Substitutions in a nanobody designed against a LeuA allosteric domain

The target was the allosteric (dimerisation) domain-containing protein of 2-isopropylmalate synthase LeuA from Actinomycetota.

Target sequence: MFERPAIISIEESAAEDHTRVAITLSWHDERYRGEAVGLSDPALRPRLVGEATLRAVEQVAHNRIRLRLGAVATTDLGPSQVAMAQVELDGDNGPFVGSALLKDRDASAATVRAVLDAINRRLEQVL

Starting nanobody, numbered sequentially like the target: EVQLVESGGGLVQAGGSLRLSCAASGFERGILLMYWYRQAPGKEREWVAAIDSFSNTLYADSVKGRFTISRDNSKNTVYLQMNSLKPEDTAVYYCNVRVITPGGREEEYWGQGTQVTVSS

Here is the predicted structure of the unmutated complex.
Amino acid sequence: MFERPAIISIEESAAEDHTRVAITLSWHDERYRGEAVGLSDPALRPRLVGEATLRAVEQVAHNRIRLRLGAVATTDLGPSQVAMAQVELDGDNGPFVGSALLKDRDASAATVRAVLDAINRRLEQVL
Amino acid sequence: EVQLVESGGGLVQAGGSLRLSCAASGFERGILLMYWYRQAPGKEREWVAAIDSFSNTLYADSVKGRFTISRDNSKNTVYLQMNSLKPEDTAVYYCNVRVITPGGREEEYWGQGTQVTVSS
């Protein structure tokens, strides 16, 4: 498997009417941060996590790629829960799909991993 | 230099429809959160609907299924489609925009309001 950025932190702060998510990734001893702000609703939280992750990945790539989040979801797969993400890359045929199992019911971390999984092969071409 | 201009209010019979618009100008960065509020005579201002930069929406229970918020990012404009209007919807409707910086600082802007009157 090709090396991929590692998760340093997932910061979530919720006000009554909006939520801010910040994701910090590590790549080759450097740290890269992405943020997203949206409406406060538990059902919308995975999308904010995915959006912030894409902003962080764009920083890892030094803005050489532009990414859009198509969808995120969490679903049961037998006894496990799986996060799934659909990502689009400007100028490339897509969409790309990724997934990751939830560990300890941590949907945010799984969502970040699912997003990274979706674009892993394309990151190899840019990084 | 920020301006919010509401339009589309007016007089309509119960059961009718109106579409409100709020055009935003003077923002250096994208608008993250856009809201509609309303205030009826003698009542407190209440939230009606919200939309974020990803087009996710939330509605007050009193308007769910009847009102639809949407936005056109190319025009920096938010809309409120109001269907099946009731006399209880009579109010001044206000557009509200929130800009949240990367550091989490919040700036809030209000329009002047547009009157909606629903007759029985």

All structures and effects on binding described here were computed, and none was measured in an experiment.

The first design, L33K/Y35V/F54R, was predicted to bind far worse than the starting nanobody and had no reliable pose. In the starting complex, binder L33 in CDR1 lay against target H18 and G38, binder Y35 grazed target D17 and L39, and binder F54 in CDR2 rested on target L48 and E51 in a helix. Two hydrophobic side chains had become positively charged, which may have been costly where they were partly buried, although the three changes could not be separated. The starting nanobody remained the working design.

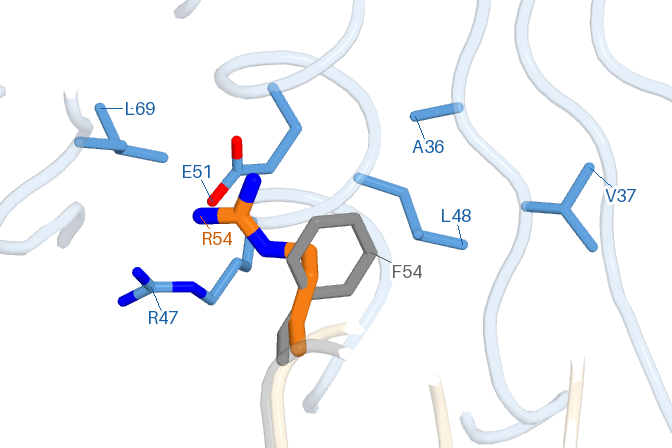
F54R laid onto the earlier pose, with the old side chain in gray, the new one in orange and target residues, including R47, L48 and E51, in blue. Here and below, any dashes link polar atoms that lie close in one sampled model; only those that persist from model to model count as bonds in the text.

F54S/N56M/L58G, all in CDR2, greatly reduced predicted binding and was dropped. Alongside the contact of binder F54 with the helix, binder N56 had touched target L44, and binder L58 had covered target L39 and D41. No dependable complex emerged to show the new contacts. Serine and glycine removed much of the nonpolar surface on this side of the nanobody, a plausible cost against a patch rich in leucine.

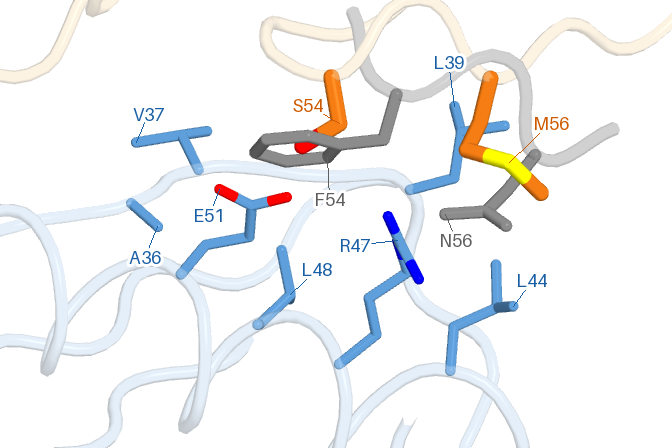
F54S and N56M near target L39, L44, L48 and E51.

With L33V/A50I/I51F/I100L, predicted binding also fell sharply, and the working design stayed as it was. Binder A50 had sat against target L39, which binder I51 only brushed, while binder I100 in CDR3 had met target H18 and V37. Larger side chains at 50 and 51 may have crowded the fit around target L39, and valine at 33 offered less reach toward the target strands. Without a trustworthy pose, these remained guesses.

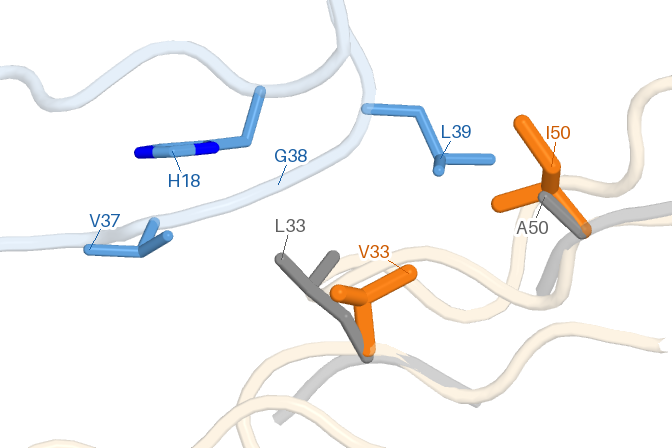
L33V and A50I laid onto the earlier pose, beside target H18, V37, G38 and L39.

I31T/L33I/R98K improved predicted binding and became the working design. Binder I31 had made no persistent contact, whereas T31 lay against target V37, which binder L32 no longer touched. Binder I33 kept the contacts of leucine with target H18 and G38. In CDR3, binder K98 preserved the arginine's salt bridge to target D17 and also packed against that loop residue. The gain may have come from a closer fit that retained both the hydrophobic character at 33 and the charge at 98, but no single substitution could be credited.

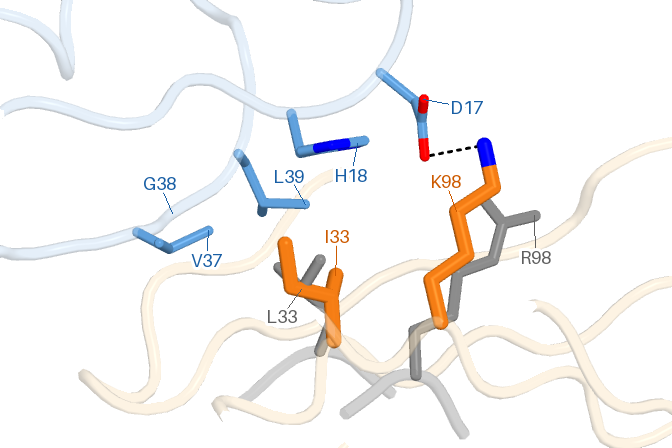
L33I and R98K with target D17, H18, G38 and L39.

The next design, T31M/I100L, was predicted to bind much worse and was set aside. Binder M31 reached beyond target V37 to E35 and A36, and binder L100 met target H18 and V37 just as isoleucine had. Hydrogen bonds also appeared from binder Y35 to the backbone of target D17 and from the backbone of binder T101 to target R20. The contacts did not explain the loss, and a longer list of them clearly did not guarantee a better prediction.

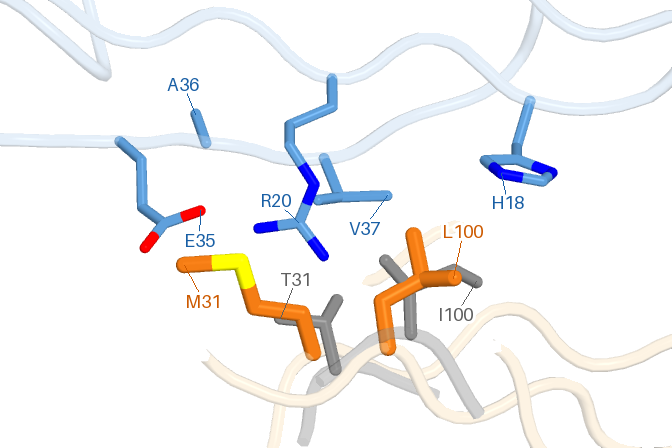
I100L and T31M with target H18, R20, E35, A36 and V37.

S53P/I100F gave better predicted binding, and both substitutions were carried forward. Binder P53, like the serine before it, only grazed target V37. Binder F100 took over the contacts of isoleucine with target H18 and V37, while binder T31 lost its contact with target V37 and binder I33 lost its contact with target H18. An aromatic ring may have filled the space between the histidine and valine more fully, and proline may have stiffened CDR2. Either could have contributed.

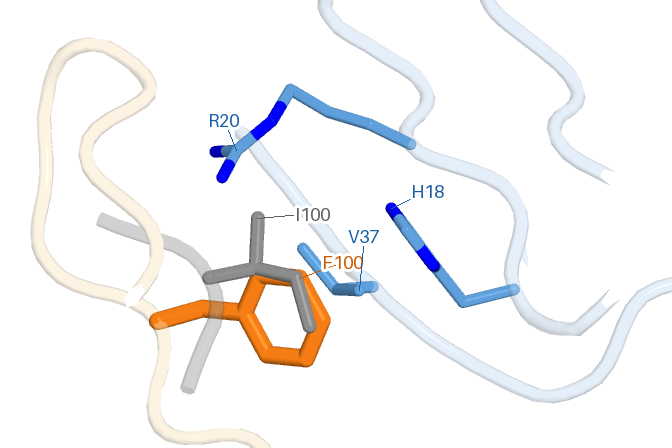
I100F beside target H18, R20 and V37.

L32A/F54Y/S55L left predicted binding essentially unchanged and was not adopted. Binder positions 32 and 55 made no lasting contact with the target before or after substitution. Binder Y54 rested on target L48 and E51 as phenylalanine had, suggesting that the ring supplied the contact and that there was room for an added hydroxyl.

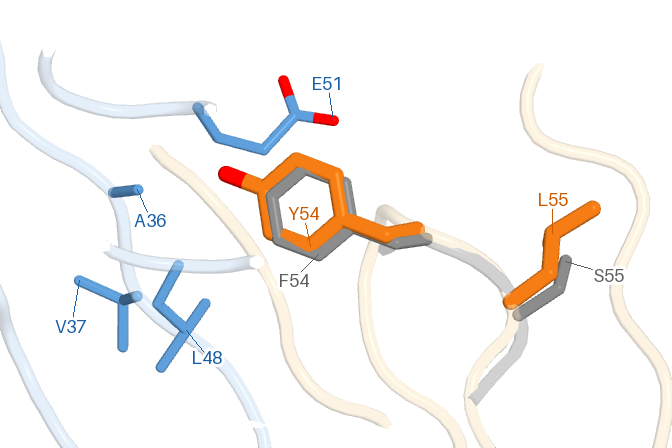
F54Y and S55L with target A36, V37, L48 and E51.

For L58F/F100L, predicted binding was greatly reduced, so the working design was retained. The variant had no credible pose. It had put a bulkier ring where binder L58 met target L39 and D41, and removed the ring of binder F100 from target H18 and V37. Leucine at 100 had now appeared in three poor designs, which cast suspicion on its shape, though it had always been accompanied by other changes.

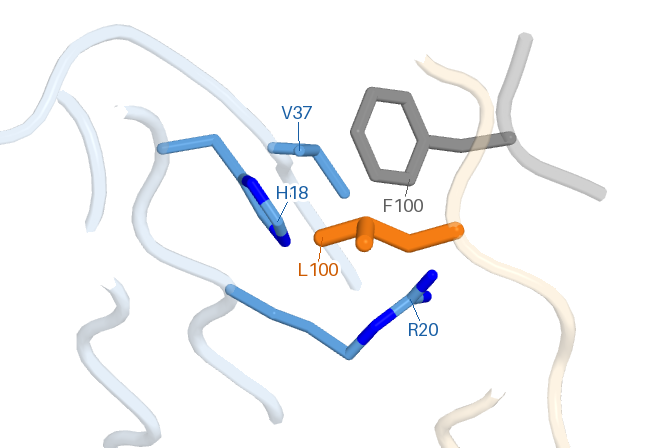
F100L laid onto the earlier pose, near target H18, R20 and V37.

Y35Q/N56T/F100L/R105S was likewise predicted to bind far worse and was discarded. In the working design, binder Y35 lay against target D17, binder N56 met target L44, and binder R105 made only glancing contact with target R20. The variant could not be placed reliably on the target. Losing the rings at both 35 and 100 may have stripped support from the neighbouring target residues D17 and H18, and the result again fitted a poor tolerance for leucine at 100.

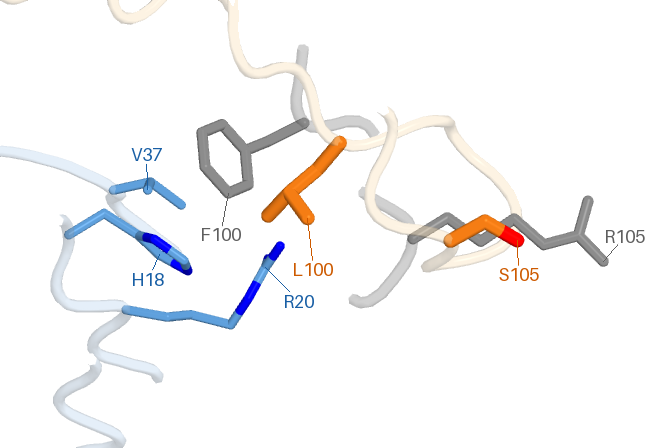
F100L and R105S laid onto the earlier pose, with target H18, R20 and V37.

F54Y/N56V/L58G/E106F was predicted to bind better and replaced the working design. Binder Y54 stayed on target L48 and E51. Binder V56 reached target L39 as well as L44, putting a nonpolar side chain against the two leucines, while binder G58 gave up the contact with target D41 and only skimmed target L39. In CDR3, binder F106 packed against target H18 in place of the glutamate's hydrogen bond.

Because F54Y had been part of a neutral design, the added hydrophobic contacts at 56 and 106 were the likelier sources of the gain, though neither was tested alone. L58G had earlier appeared in a very poor design alongside F54S/N56M. Its presence here showed that glycine at 58 was tolerable in at least one setting, perhaps because valine at 56 now covered target L39.

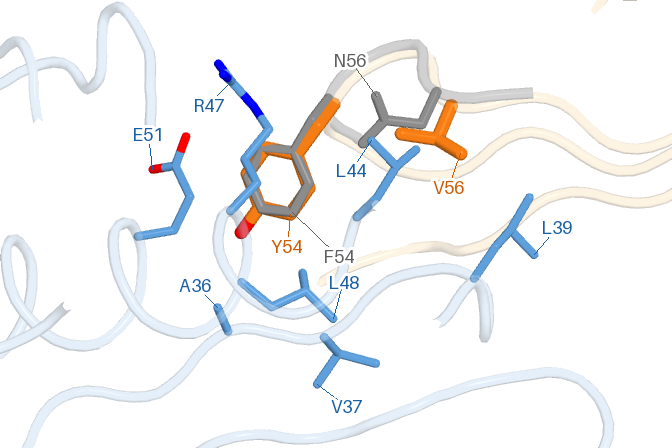
F54Y and N56V with target L39, L44, L48 and E51.

Predicted binding dropped steeply with E28T/R29F/V99T, which was not kept. None of the original residues, binder E28 and R29 in CDR1 or V99 in CDR3, had a stable contact with the target, yet the variant had no reliable pose. Direct contacts therefore offered no explanation. The substitutions may have altered the loop shapes that positioned other side chains.

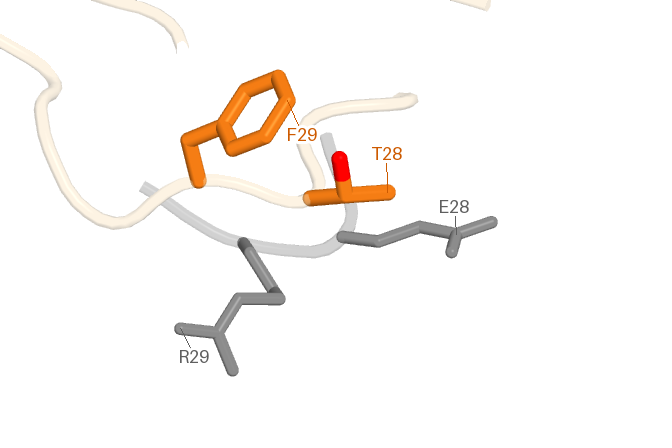
E28T and R29F laid onto the earlier pose, with no target residue close enough to be drawn.

I51V/F100Y/P102N/G103H reduced predicted binding, leaving the working design in place. Binder V51 grazed target L39 as isoleucine had. Binder Y100 kept the contact with target V37 but met target R20 instead of H18. Binder N102 lost the proline's light touch on target E35, and binder H103 lost the backbone hydrogen bond that glycine had made to the same residue. New contacts from binder I33 to target H18 and V37, and from binder Y35 to target L39, evidently did not compensate. Proline and glycine often shape tight turns, so replacing both may have rearranged the tip of CDR3, although the shifted ring at 100 could also have mattered.

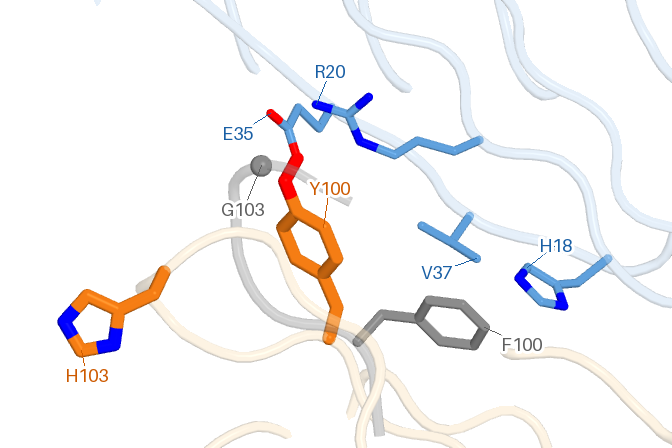
F100Y and G103H with target H18, R20, E35 and V37.

The design Y35N/Y54I/K98Y/F106N showed a large loss of predicted binding and was abandoned. Binder Y35 had packed against and hydrogen-bonded to target D17, and binder K98 had formed the salt bridge with it. Binder Y54 had covered target L48 and E51, and binder F106 had rested on target H18. No convincing pose remained. Changing both partners of the aspartate and removing the rings at 54 and 106 probably weakened several parts of the interface at once.

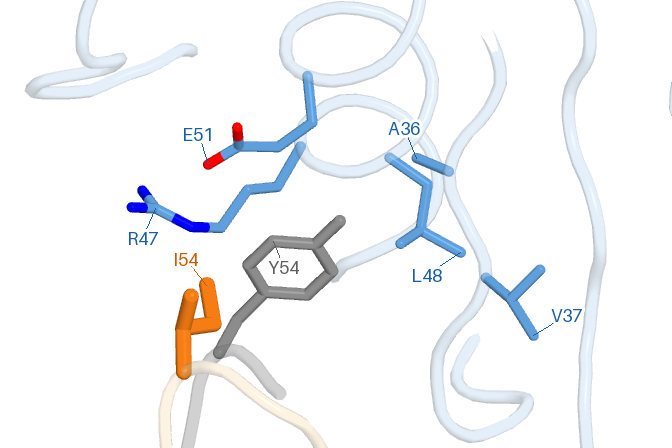
Y54I laid onto the earlier pose, near target R47, L48 and E51.

E28T/E107D/E108S made no appreciable difference to predicted binding and was not carried forward. These binder positions had no steady contact with the target in either form. The tolerance of E28T here suggested that the earlier loss with E28T/R29F/V99T owed more to the changes at 29 or 99.

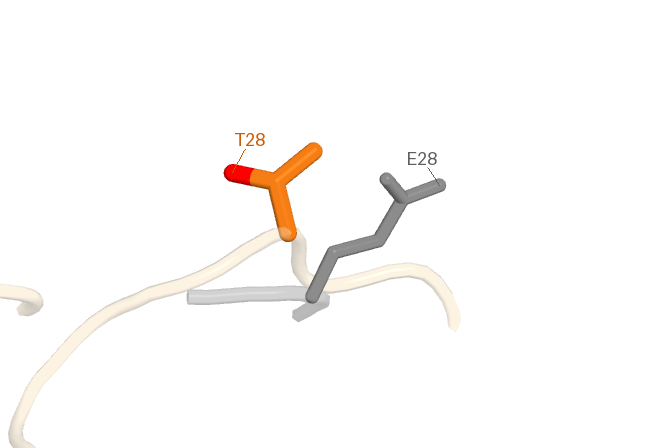
E28T, with no target residue near enough to be drawn.

With M34L/R105G, predicted binding stayed about the same, and the working design was unchanged. Binder position 34 remained out of contact. Unlike the arginine it replaced, binder G105 formed a backbone hydrogen bond to target R20. That target residue also gained a backbone hydrogen bond from binder T101 and packing from binder F100. These additions brought no evident benefit, perhaps because an exposed arginine is already well solvated by water.

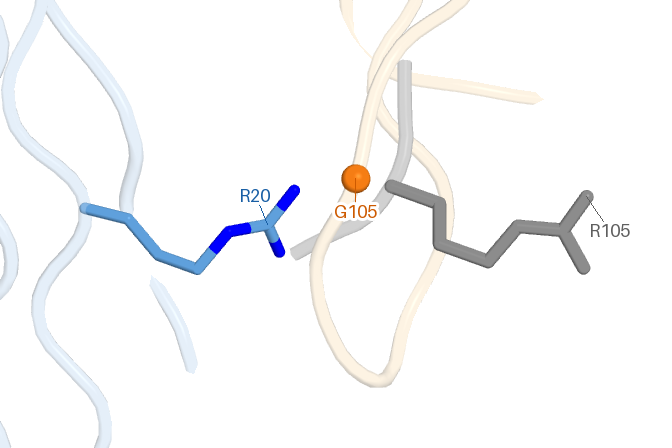
R105G beside target R20.

The best design overall was the one produced by F54Y/N56V/L58G/E106F. Relative to the starting nanobody it carried I31T/L33I/S53P/F54Y/N56V/L58G/R98K/I100F/E106F. It was predicted to bind far better than the start, and its modelled interface was confident.

Final sequence: EVQLVESGGGLVQAGGSLRLSCAASGFERGTLIMYWYRQAPGKEREWVAAIDPYSVTGYADSVKGRFTISRDNSKNTVYLQMNSLKPEDTAVYYCNVKVFTPGGRFEEYWGQGTQVTVSS

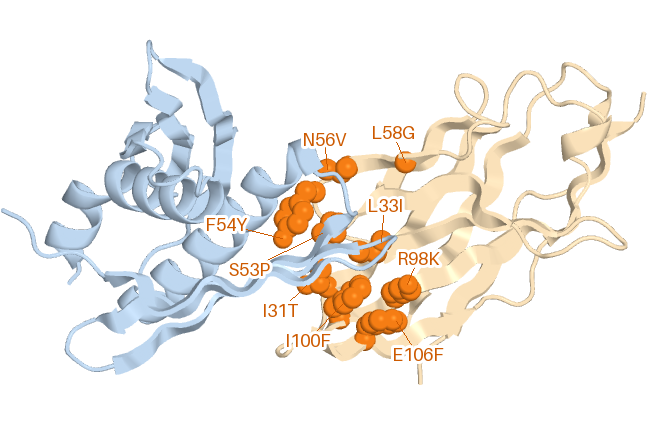
The whole final complex, with the target in pale blue, the binder in pale orange and side chains that differ from the start as orange spheres.

Taken together, the predictions favored a largely hydrophobic binding surface with a few specific polar contacts. Around target G38, L39 and L44, they favored compact nonpolar side chains, supplied by binder I33, A50 and V56, together with binder D52, which hydrogen-bonded to the backbone of target L39. Target L48 and E51 were suited by phenylalanine or tyrosine at binder position 54. Target H18 and V37 were covered by binder F100, with binder F106 also on the histidine. Target D17 was paired with a positive charge at binder position 98, lysine in the best design, and with the ring and hydroxyl of binder Y35. At the tip of CDR3, the predictions favored retaining binder P102 and G103, whose backbone bonded to target E35.

The predictions disfavored designs that put leucine at binder position 100, removed the ring at 35 or 54, or introduced charge at 33 or bulk at 50 and 51. Changing 29 and 99 together was also unfavorable despite their lack of direct contacts, and extra contacts with target R20 brought no clear gain. Since every design combined several substitutions, these preferences were inferences from combinations, with the most repeated support for keeping the rings at 35 and 54 and avoiding leucine at 100.